The target is a putative nucleotidyltransferase from Parvibacter caecicola.

Target sequence: MENRTSKNTLINPAAADLRIPLSLLESVVNAITVAVPTDSIYIFGSYARGEERPSSDVDIMVITEDDKERPLRYATKASTSISRLMFNAGFDYDLLTRPREDYLERQRRRTTVDYAIANEGVKIYG

Starting binder: MLFKFFNLKGINKKKLKEVKDYTLEQAAKVLAEEGMSPEESRKYYKIFKKKIEKTYEKAKNAKGKEFALIFYQMKFLFKSMVRQVRN

In silico complex, binder last:
């Protein structure tokens, strides 16, 4: 067992399939889970499909455990928690939050980003 | 693109103030266009403005790469806000 992965319970093995440094994803997961009540985290979009280009954003969905704070407030907290990490690593990103119950409802509708995440997203936490 | 015209290597506090002011103007427009009530639009704008201004205040003692980081933070706070209200 690798010593760097003593916290493998925080990050899912599927994260290793992404063309994003695993250590960056581990740091991102740790930062987000400290900053907001996090149920799960997905990478979606071009990185999840393996179609990313150098200018592509890393698309991040944070499913929150609750809606005690407005989704926008959770999004600003999560984005703030990772902005230096992503800046230093040279990655641009786009981050969205959704309460778990909203995500579960919306993923059933084919026209939503939530549906796309459910079908092609890579779950890196939860 | 909202932020593509700024030179990150030469960015300074004055340029960041221009970015802040422009970002807040654009945020107000986006929130007005998304079909939410005026009351809800004002609530979201207040939250976003507070965070953008707090981020800009870091420029008070910033130097070198820190200006680029502050620009980056404002850019991605705005992108996330737009994504959140449109999705």
């Amino acid at each position: 067992m690798e010593n760097r992965t003593s916290k493998n319970t925080l990050i899912n093995p599927a994260a290793a399939d992404l063309r994003i440094p695993l250590s960056l994803l581990e740091s991102v997961v740790n930062a987000i889970t400290v900053a907001v009540p996090t149920d799960s985290i997905y990478i979606f979009g071009s990185y999840a499909r393996g179609e990313e280009r150098p200018s592509s954003d890393v698309d991040i969905m944070v499913i929150t455990e609750d809606d005690k704070e407005r989704p926008l407030r959770y999004a600003t907290k999560a984005s703030t928690s990772i902005s230096r990490l992503m800046f230093n690593a040279g990655f641009d990103y786009d981050l969205l939050t959704r309460p778990r119950e909203d995500y579960l409802e919306r993923q059933r509708r084919r026209t939503t980003v939530d549906y796309a995440i459910a079908n092609e997203g890579v779950k890196i936490y939860g | 693109m909202l932020f593509k015209f700024f030179n990150l290597k030469g960015i300074n506090k004055k340029k960041l103030k221009e970015v802040k002011d422009y970002t807040l103007e654009q945020a107000a427009k986006v929130l007005a266009e998304e079909g939410m009530s005026p009351e809800e639009s004002r609530k979201y704008y207040k939250i976003f403005k507070k965070k953008i201004e707090k981020t800009y205040e870091k420029a008070k003692n910033a130097k070198g790469k820190e200006f680029a980081l502050i620009f980056y933070q404002m850019k991605f706070l705005f992108k996330s806000m737009v994504r959140q209200v449109r999705n």

Every structure here, and every gain, loss or tie in binding, is a computational estimate rather than a measurement.

The first candidate is Q73->L, in the binder's third helix, where glutamine hydrogen-bonds to target S83. Keep or toss?

Result: Toss; predicted binding is far worse. Leucine only grazes target T80 and S83 and cannot form the hydrogen bond, which probably explains the loss.

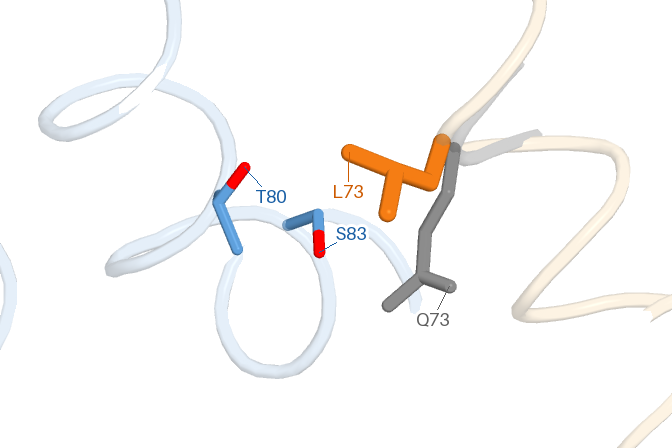
Q73->L beside target T80 and S83, with the old side chain gray, the new one orange and target residues blue. In every panel, a dashed line is a polar contact in that particular model; the text counts only contacts that most of the models share.

Binder L77, one turn along, rests against target T76. Would L77->T loosen the grip?

Result: Yes, the predicted grip loosens. Threonine scarcely reaches target T76, S79 and T80, so it seems too short to fill this space.

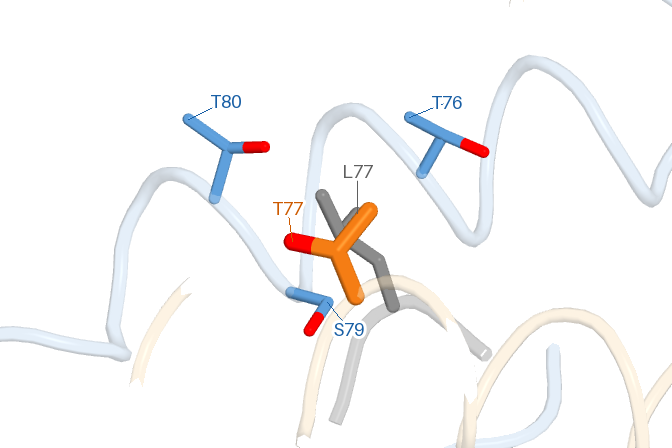
L77->T with target T76, S79 and T80.

Binder Q84, late in helix 3, lies against target P71, L72 and L96 and hydrogen-bonds to both the backbone and side chain of T97. Weaker or stronger with Q84->H?

Result: Much weaker, by prediction. Histidine keeps the packing but loses both hydrogen bonds, suggesting that its rigid ring cannot place polar atoms where glutamine's flexible amide does.

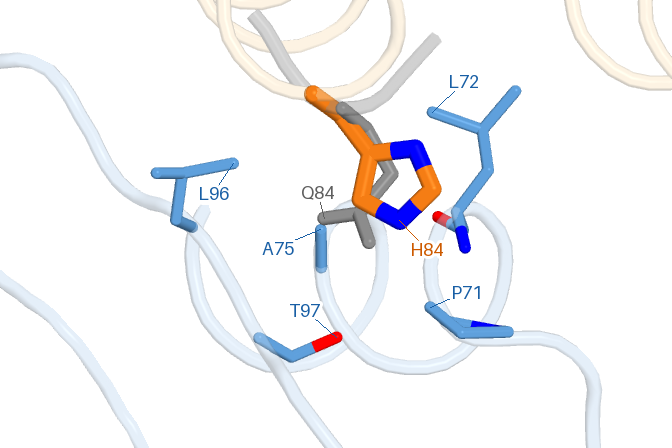
Q84->H among target P71, L72, A75, L96 and T97.

Binder E40, in helix 2, has no lasting contact with the target. Could E40->F weaken the interaction?

Result: Yes, it likely does. Phenylalanine leans on target R70, but that apparently does not repay the loss of a negative charge near this arginine.

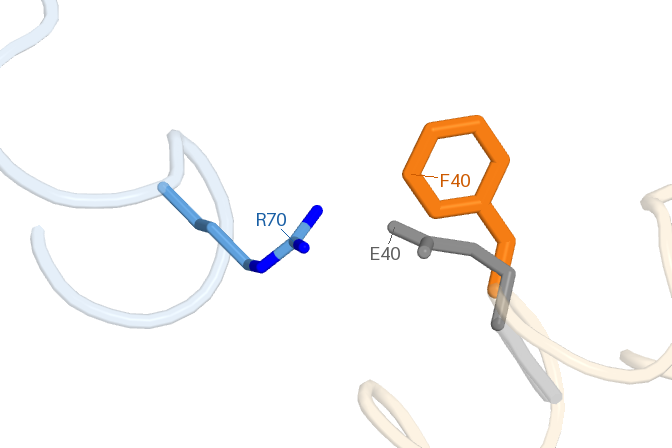
E40->F beside target R70.

Binder Y72, in helix 3, nestles among target S83, M86, F87 and Y93 and hydrogen-bonds to the backbone of F87 and F91. Does Y72->L improve binding?

Result: No, predicted binding is far worse, and no reliable bound arrangement emerges. Leucine lacks both the broad ring and the hydroxyl that probably anchor the binder here.

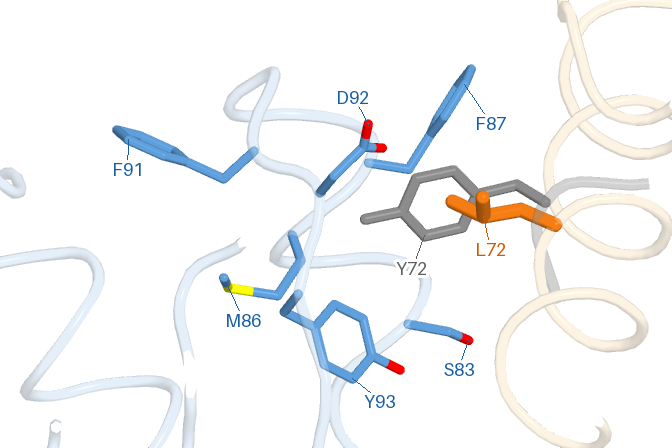
Y72->L with target S83, M86, F87, F91, D92 and Y93.

Binder K65, early in helix 3, just brushes target F87. Might K65->L bind more poorly?

Result: Yes, poorer binding is expected. Leucine brushes F87 just as lightly, so the direct contacts do not explain the drop.

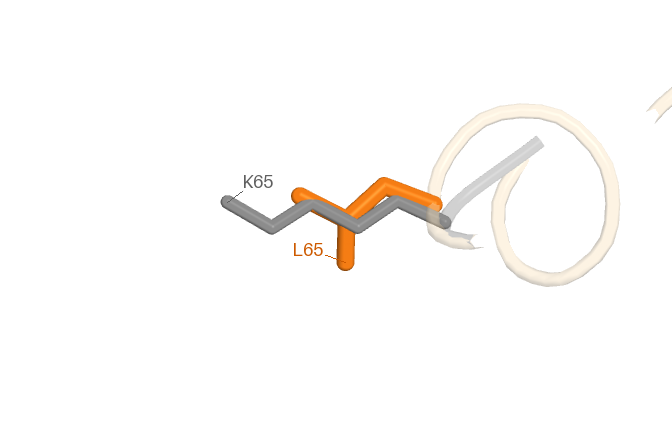
K65->L, with no target residue near enough to draw.

Now take Q73->W, again replacing the binder glutamine that bonds to target S83. Keep or toss?

Result: Toss; predicted binding falls sharply, and the binder cannot be placed with confidence. Tryptophan is probably too bulky for a site suited to a modest polar group.

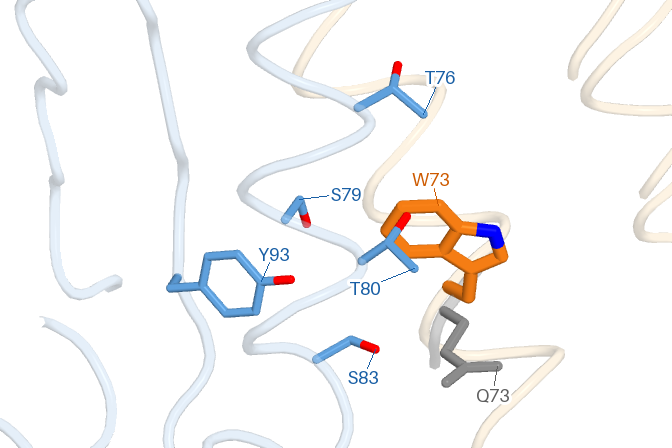
Q73->W with target T76, S79, T80, S83 and Y93.

Return to binder Y72, with its extensive packing and backbone bonds around target F87. Would Y72->N lose grip?

Result: Yes, the modelled grip is much looser. Asparagine retains only a contact with F87. Together with the leucine candidate, this suggests that neither a smaller polar group nor a smaller hydrophobic one can replace tyrosine.

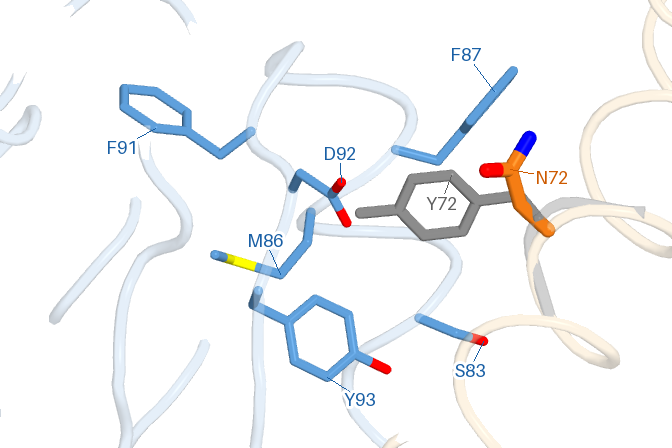
Y72->N with target S83, M86, F87, F91, D92 and Y93.

E40->D shortens the binder's helix 2 glutamate, which has no steady target partner, by one carbon. Weaker or stronger?

Result: Stronger, by prediction, and this becomes the best design so far. Aspartate forms a salt bridge with target R70. Since the charge is unchanged, better placement of the carboxylate is the likely reason.

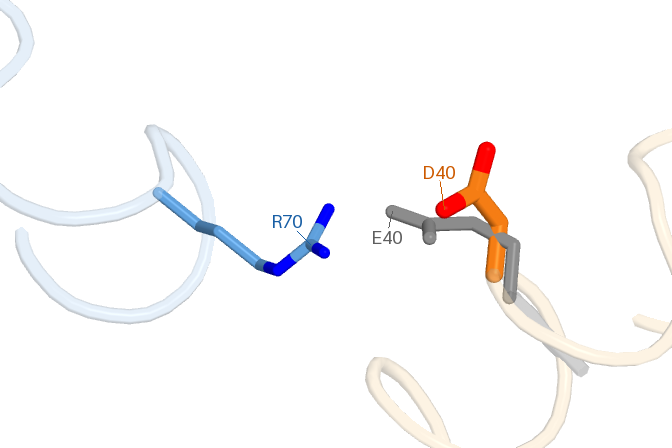
E40->D beside target R70.

Binder S80, in helix 3, hydrogen-bonds to the backbone of target L95. Could S80->T weaken the interaction?

Result: Unlikely; it is predicted to strengthen it, and the mutation is carried forward with D40. Threonine gives up the L95 bond, packs against target A75 and S79, and hydrogen-bonds to S79. Its extra methyl group may fill the space more snugly.

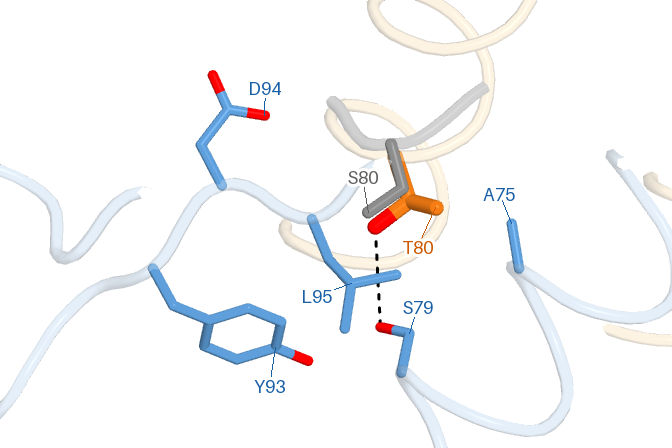
S80->T with target A75, S79, Y93, D94 and L95.

Binder R83, in helix 3, lies along target F44, D94 and L96 and makes salt bridges with D59 and D94. Does R83->F improve binding?

Result: No, predicted binding stays about the same, and arginine remains. Phenylalanine loses both bridges but keeps the packing and adds target L95, while binder K79 pairs with D94. These gains may offset the lost charge.

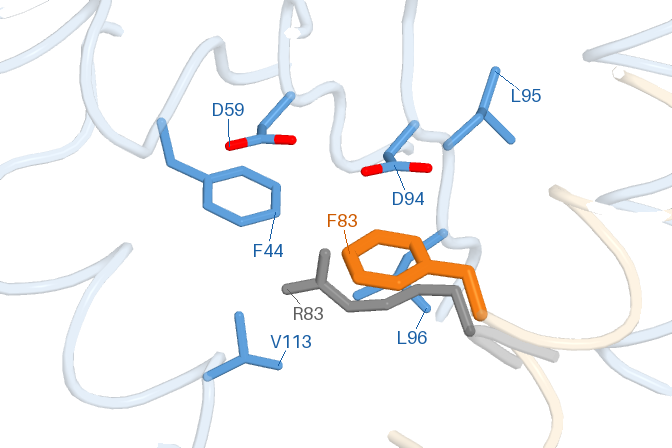
R83->F with target F44, D59, D94, L95, L96 and V113.

R83->E reverses the charge of that same binder residue, the partner of target D59 and D94. Might it bind more poorly?

Result: Yes, far poorer binding is expected, with no dependable model of the complex. Glutamate would face two aspartates, so repulsion is the probable cause.

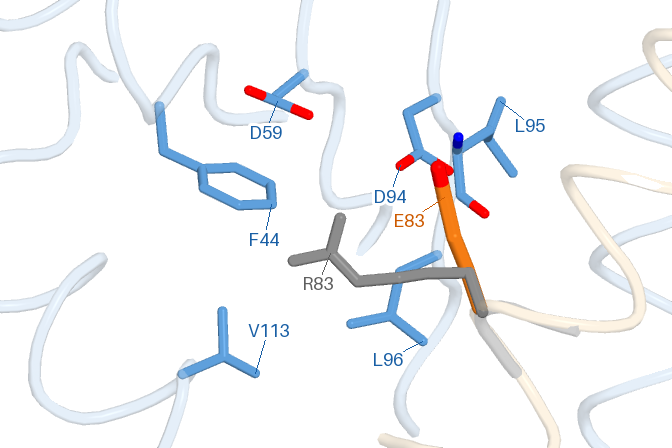
R83->E laid onto the earlier design's pose, with target F44, D59, D94, L95, L96 and V113.

Binder A59, in helix 2, makes no persistent target contact. A59->T: keep or toss?

Result: Either; predicted binding is essentially unaffected, and alanine stays. Threonine also makes no regular contact, which probably explains the tie.

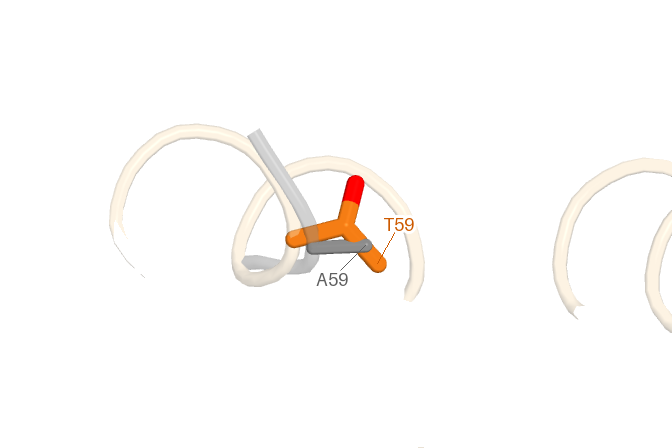
A59->T, with no target residue near enough to draw.

Binder M81, in helix 3, sits against target L72. Would M81->Q loosen the grip?

Result: Yes, the predicted grip loosens greatly. Glutamine still touches L72 and even hydrogen-bonds to target T76, but binder I47 loses contact with target L72 and R73. A polar amide probably disrupts this hydrophobic cluster.

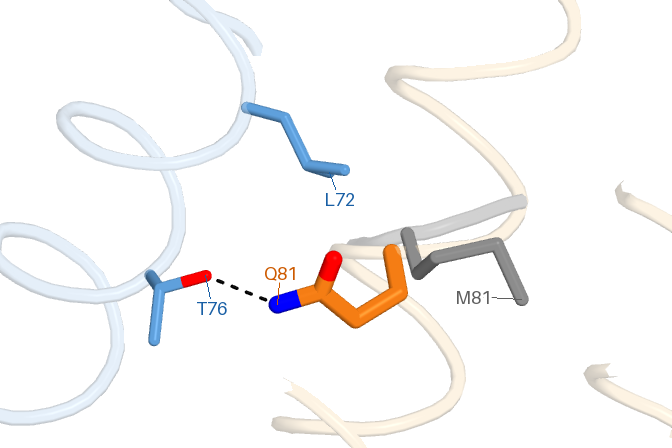
M81->Q with target L72 and T76.

Binder K51, in helix 2, touches target T76 and T80; binder L69, in helix 3, touches target R84 and F87; and binder Q73 bonds to target S83. Weaker or stronger with K51->Y/L69->W/Q73->D?

Result: Weaker, by prediction. Tyrosine keeps only T76, tryptophan keeps both partners, and aspartate preserves the S83 bond. Binder K50 also comes near the like-charged target R73. No single mutation can be blamed.

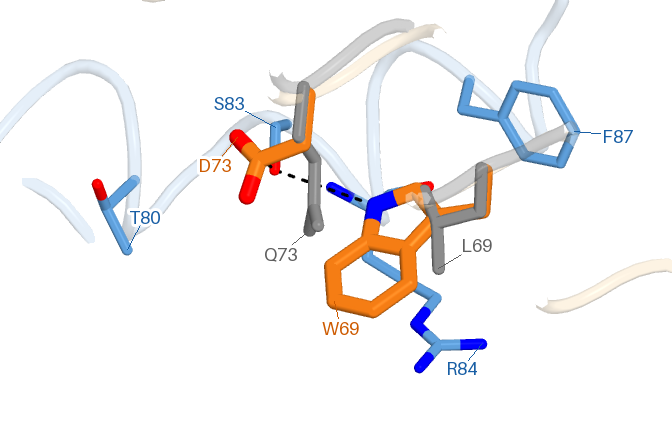
L69->W and Q73->D with target T80, S83, R84 and F87.

Binder K43, in helix 2, sits against the like-charged target R70. In helix 3, binder K65 skims target F87, and binder F76 covers target D92 and Y93. Could K43->E/K65->R/F76->M weaken the interaction?

Result: Unlikely; predicted binding improves, and all three join the best design so far. Glutamate forms a salt bridge with R70, arginine settles against F87, and methionine keeps phenylalanine's partners. Binder K75 gains a bridge to target D92, while binder T80 loses touch with target S79. Turning repulsion into attraction plausibly helps, but the credit cannot be divided.

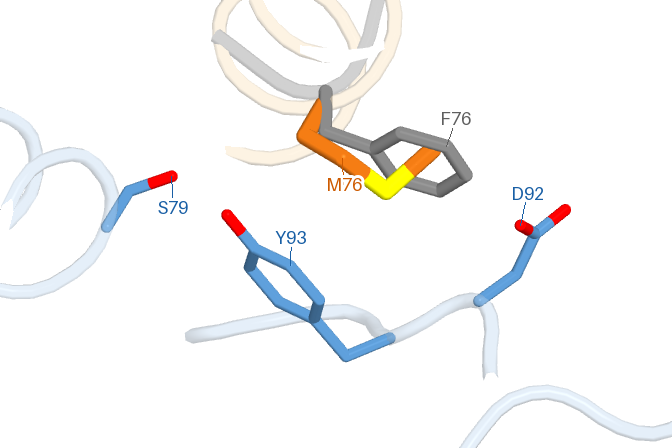
F76->M with target S79, D92 and Y93.

Binder R83 still bridges target D59 and D94 and lies on F44 and L96. Does R83->K improve binding?

Result: No, computed binding is about the same, so arginine stays. Lysine keeps the packing and the D59 bridge, suggesting that the D94 bridge is dispensable.

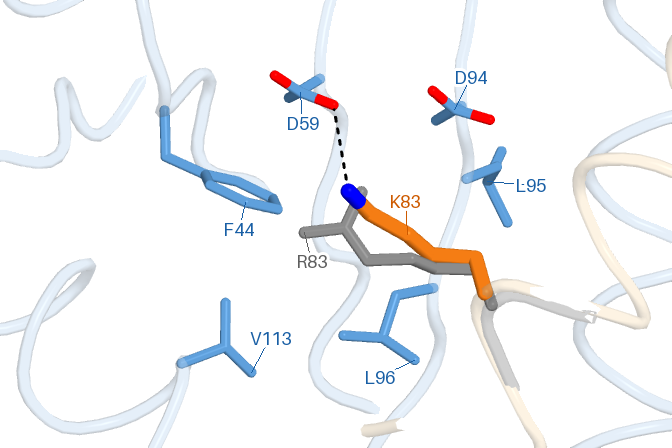
R83->K with target F44, D59, D94, L95, L96 and V113.

In the binder's helix 2, Y44 lies on target R70 and L72, while T55 has no steady target partner. Binder A68, in helix 3, touches target F87. Might Y44->D/T55->I/A68->E bind more poorly?

Result: No; binding should be similar, and the mutations are not kept. Aspartate bridges to R70 and still touches L72, isoleucine finds no partner, and glutamate stays on F87. Binder E43 loses its own R70 bridge, so the acids may simply be competing for one arginine.

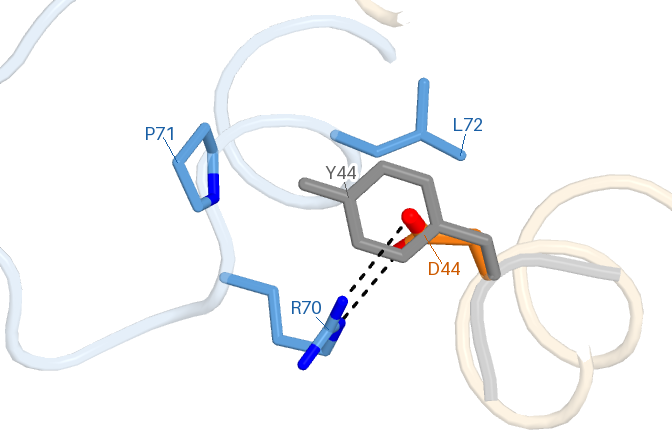
Y44->D with target R70, P71 and L72.

Binder K50, in helix 2, is near the like-charged target R73; binder A68 touches target F87; and binder R83 bridges target D59 and D94. K50->E/A68->E/R83->F: keep or toss?

Result: Either; predicted binding is about level, and the best design so far stands. E50 bridges to R73, E68 stays on F87, and F83 again trades its bridges for contact with target L95. Small gains and losses may cancel, though the combination cannot show this.

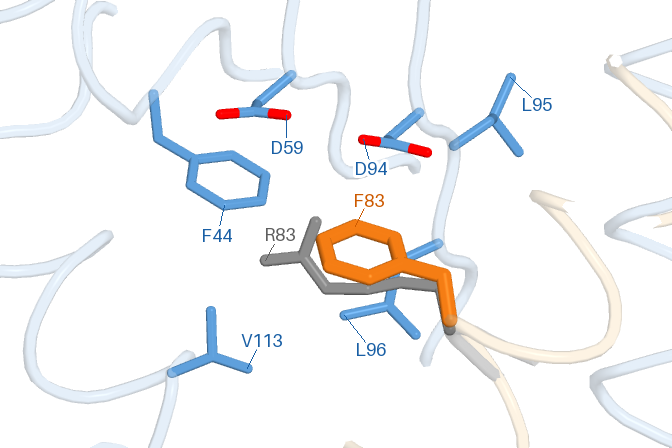
R83->F with target F44, D59, D94, L95, L96 and V113.

The best design overall carries E40->D/K43->E/K65->R/F76->M/S80->T. It is predicted to bind far better than the starting binder, with a confidently modelled interface.

Final binder: MLFKFFNLKGINKKKLKEVKDYTLEQAAKVLAEEGMSPEDSREYYKIFKKKIEKTYEKAKNAKGREFALIFYQMKMLFKTMVRQVRN

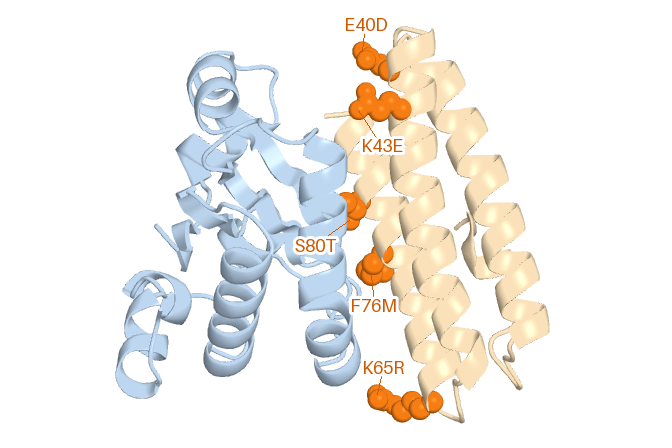
The final complex, with the target pale blue, the binder pale orange and the side chains that differ from the start as orange spheres.

What does this target want? The predictions favor an interface carried mainly by binder helix 3: tyrosine at 72 against target M86, F87 and Y93, glutamine at 73 to bond with target S83, and glutamine at 84 to reach the backbone of target T97. They favor hydrophobic leucine at binder 77 and methionine at 81, against target T76 and L72, and threonine at 80 beside target A75. Binder 83 accepts arginine, lysine or phenylalanine. On helix 2, they favor acids facing target R70: aspartate at 40 and, with less certainty, glutamate at 43, which arrives together with R65 and M76. Further acids at 44 or 50 bring no net gain in the combinations tried.

The predictions argue against smaller residues at binder 72 or 77, hydrophobic replacements at 40, 65 or 73, a polar amide at 81, histidine at 84, and a negative charge at 83 facing target D59 and D94.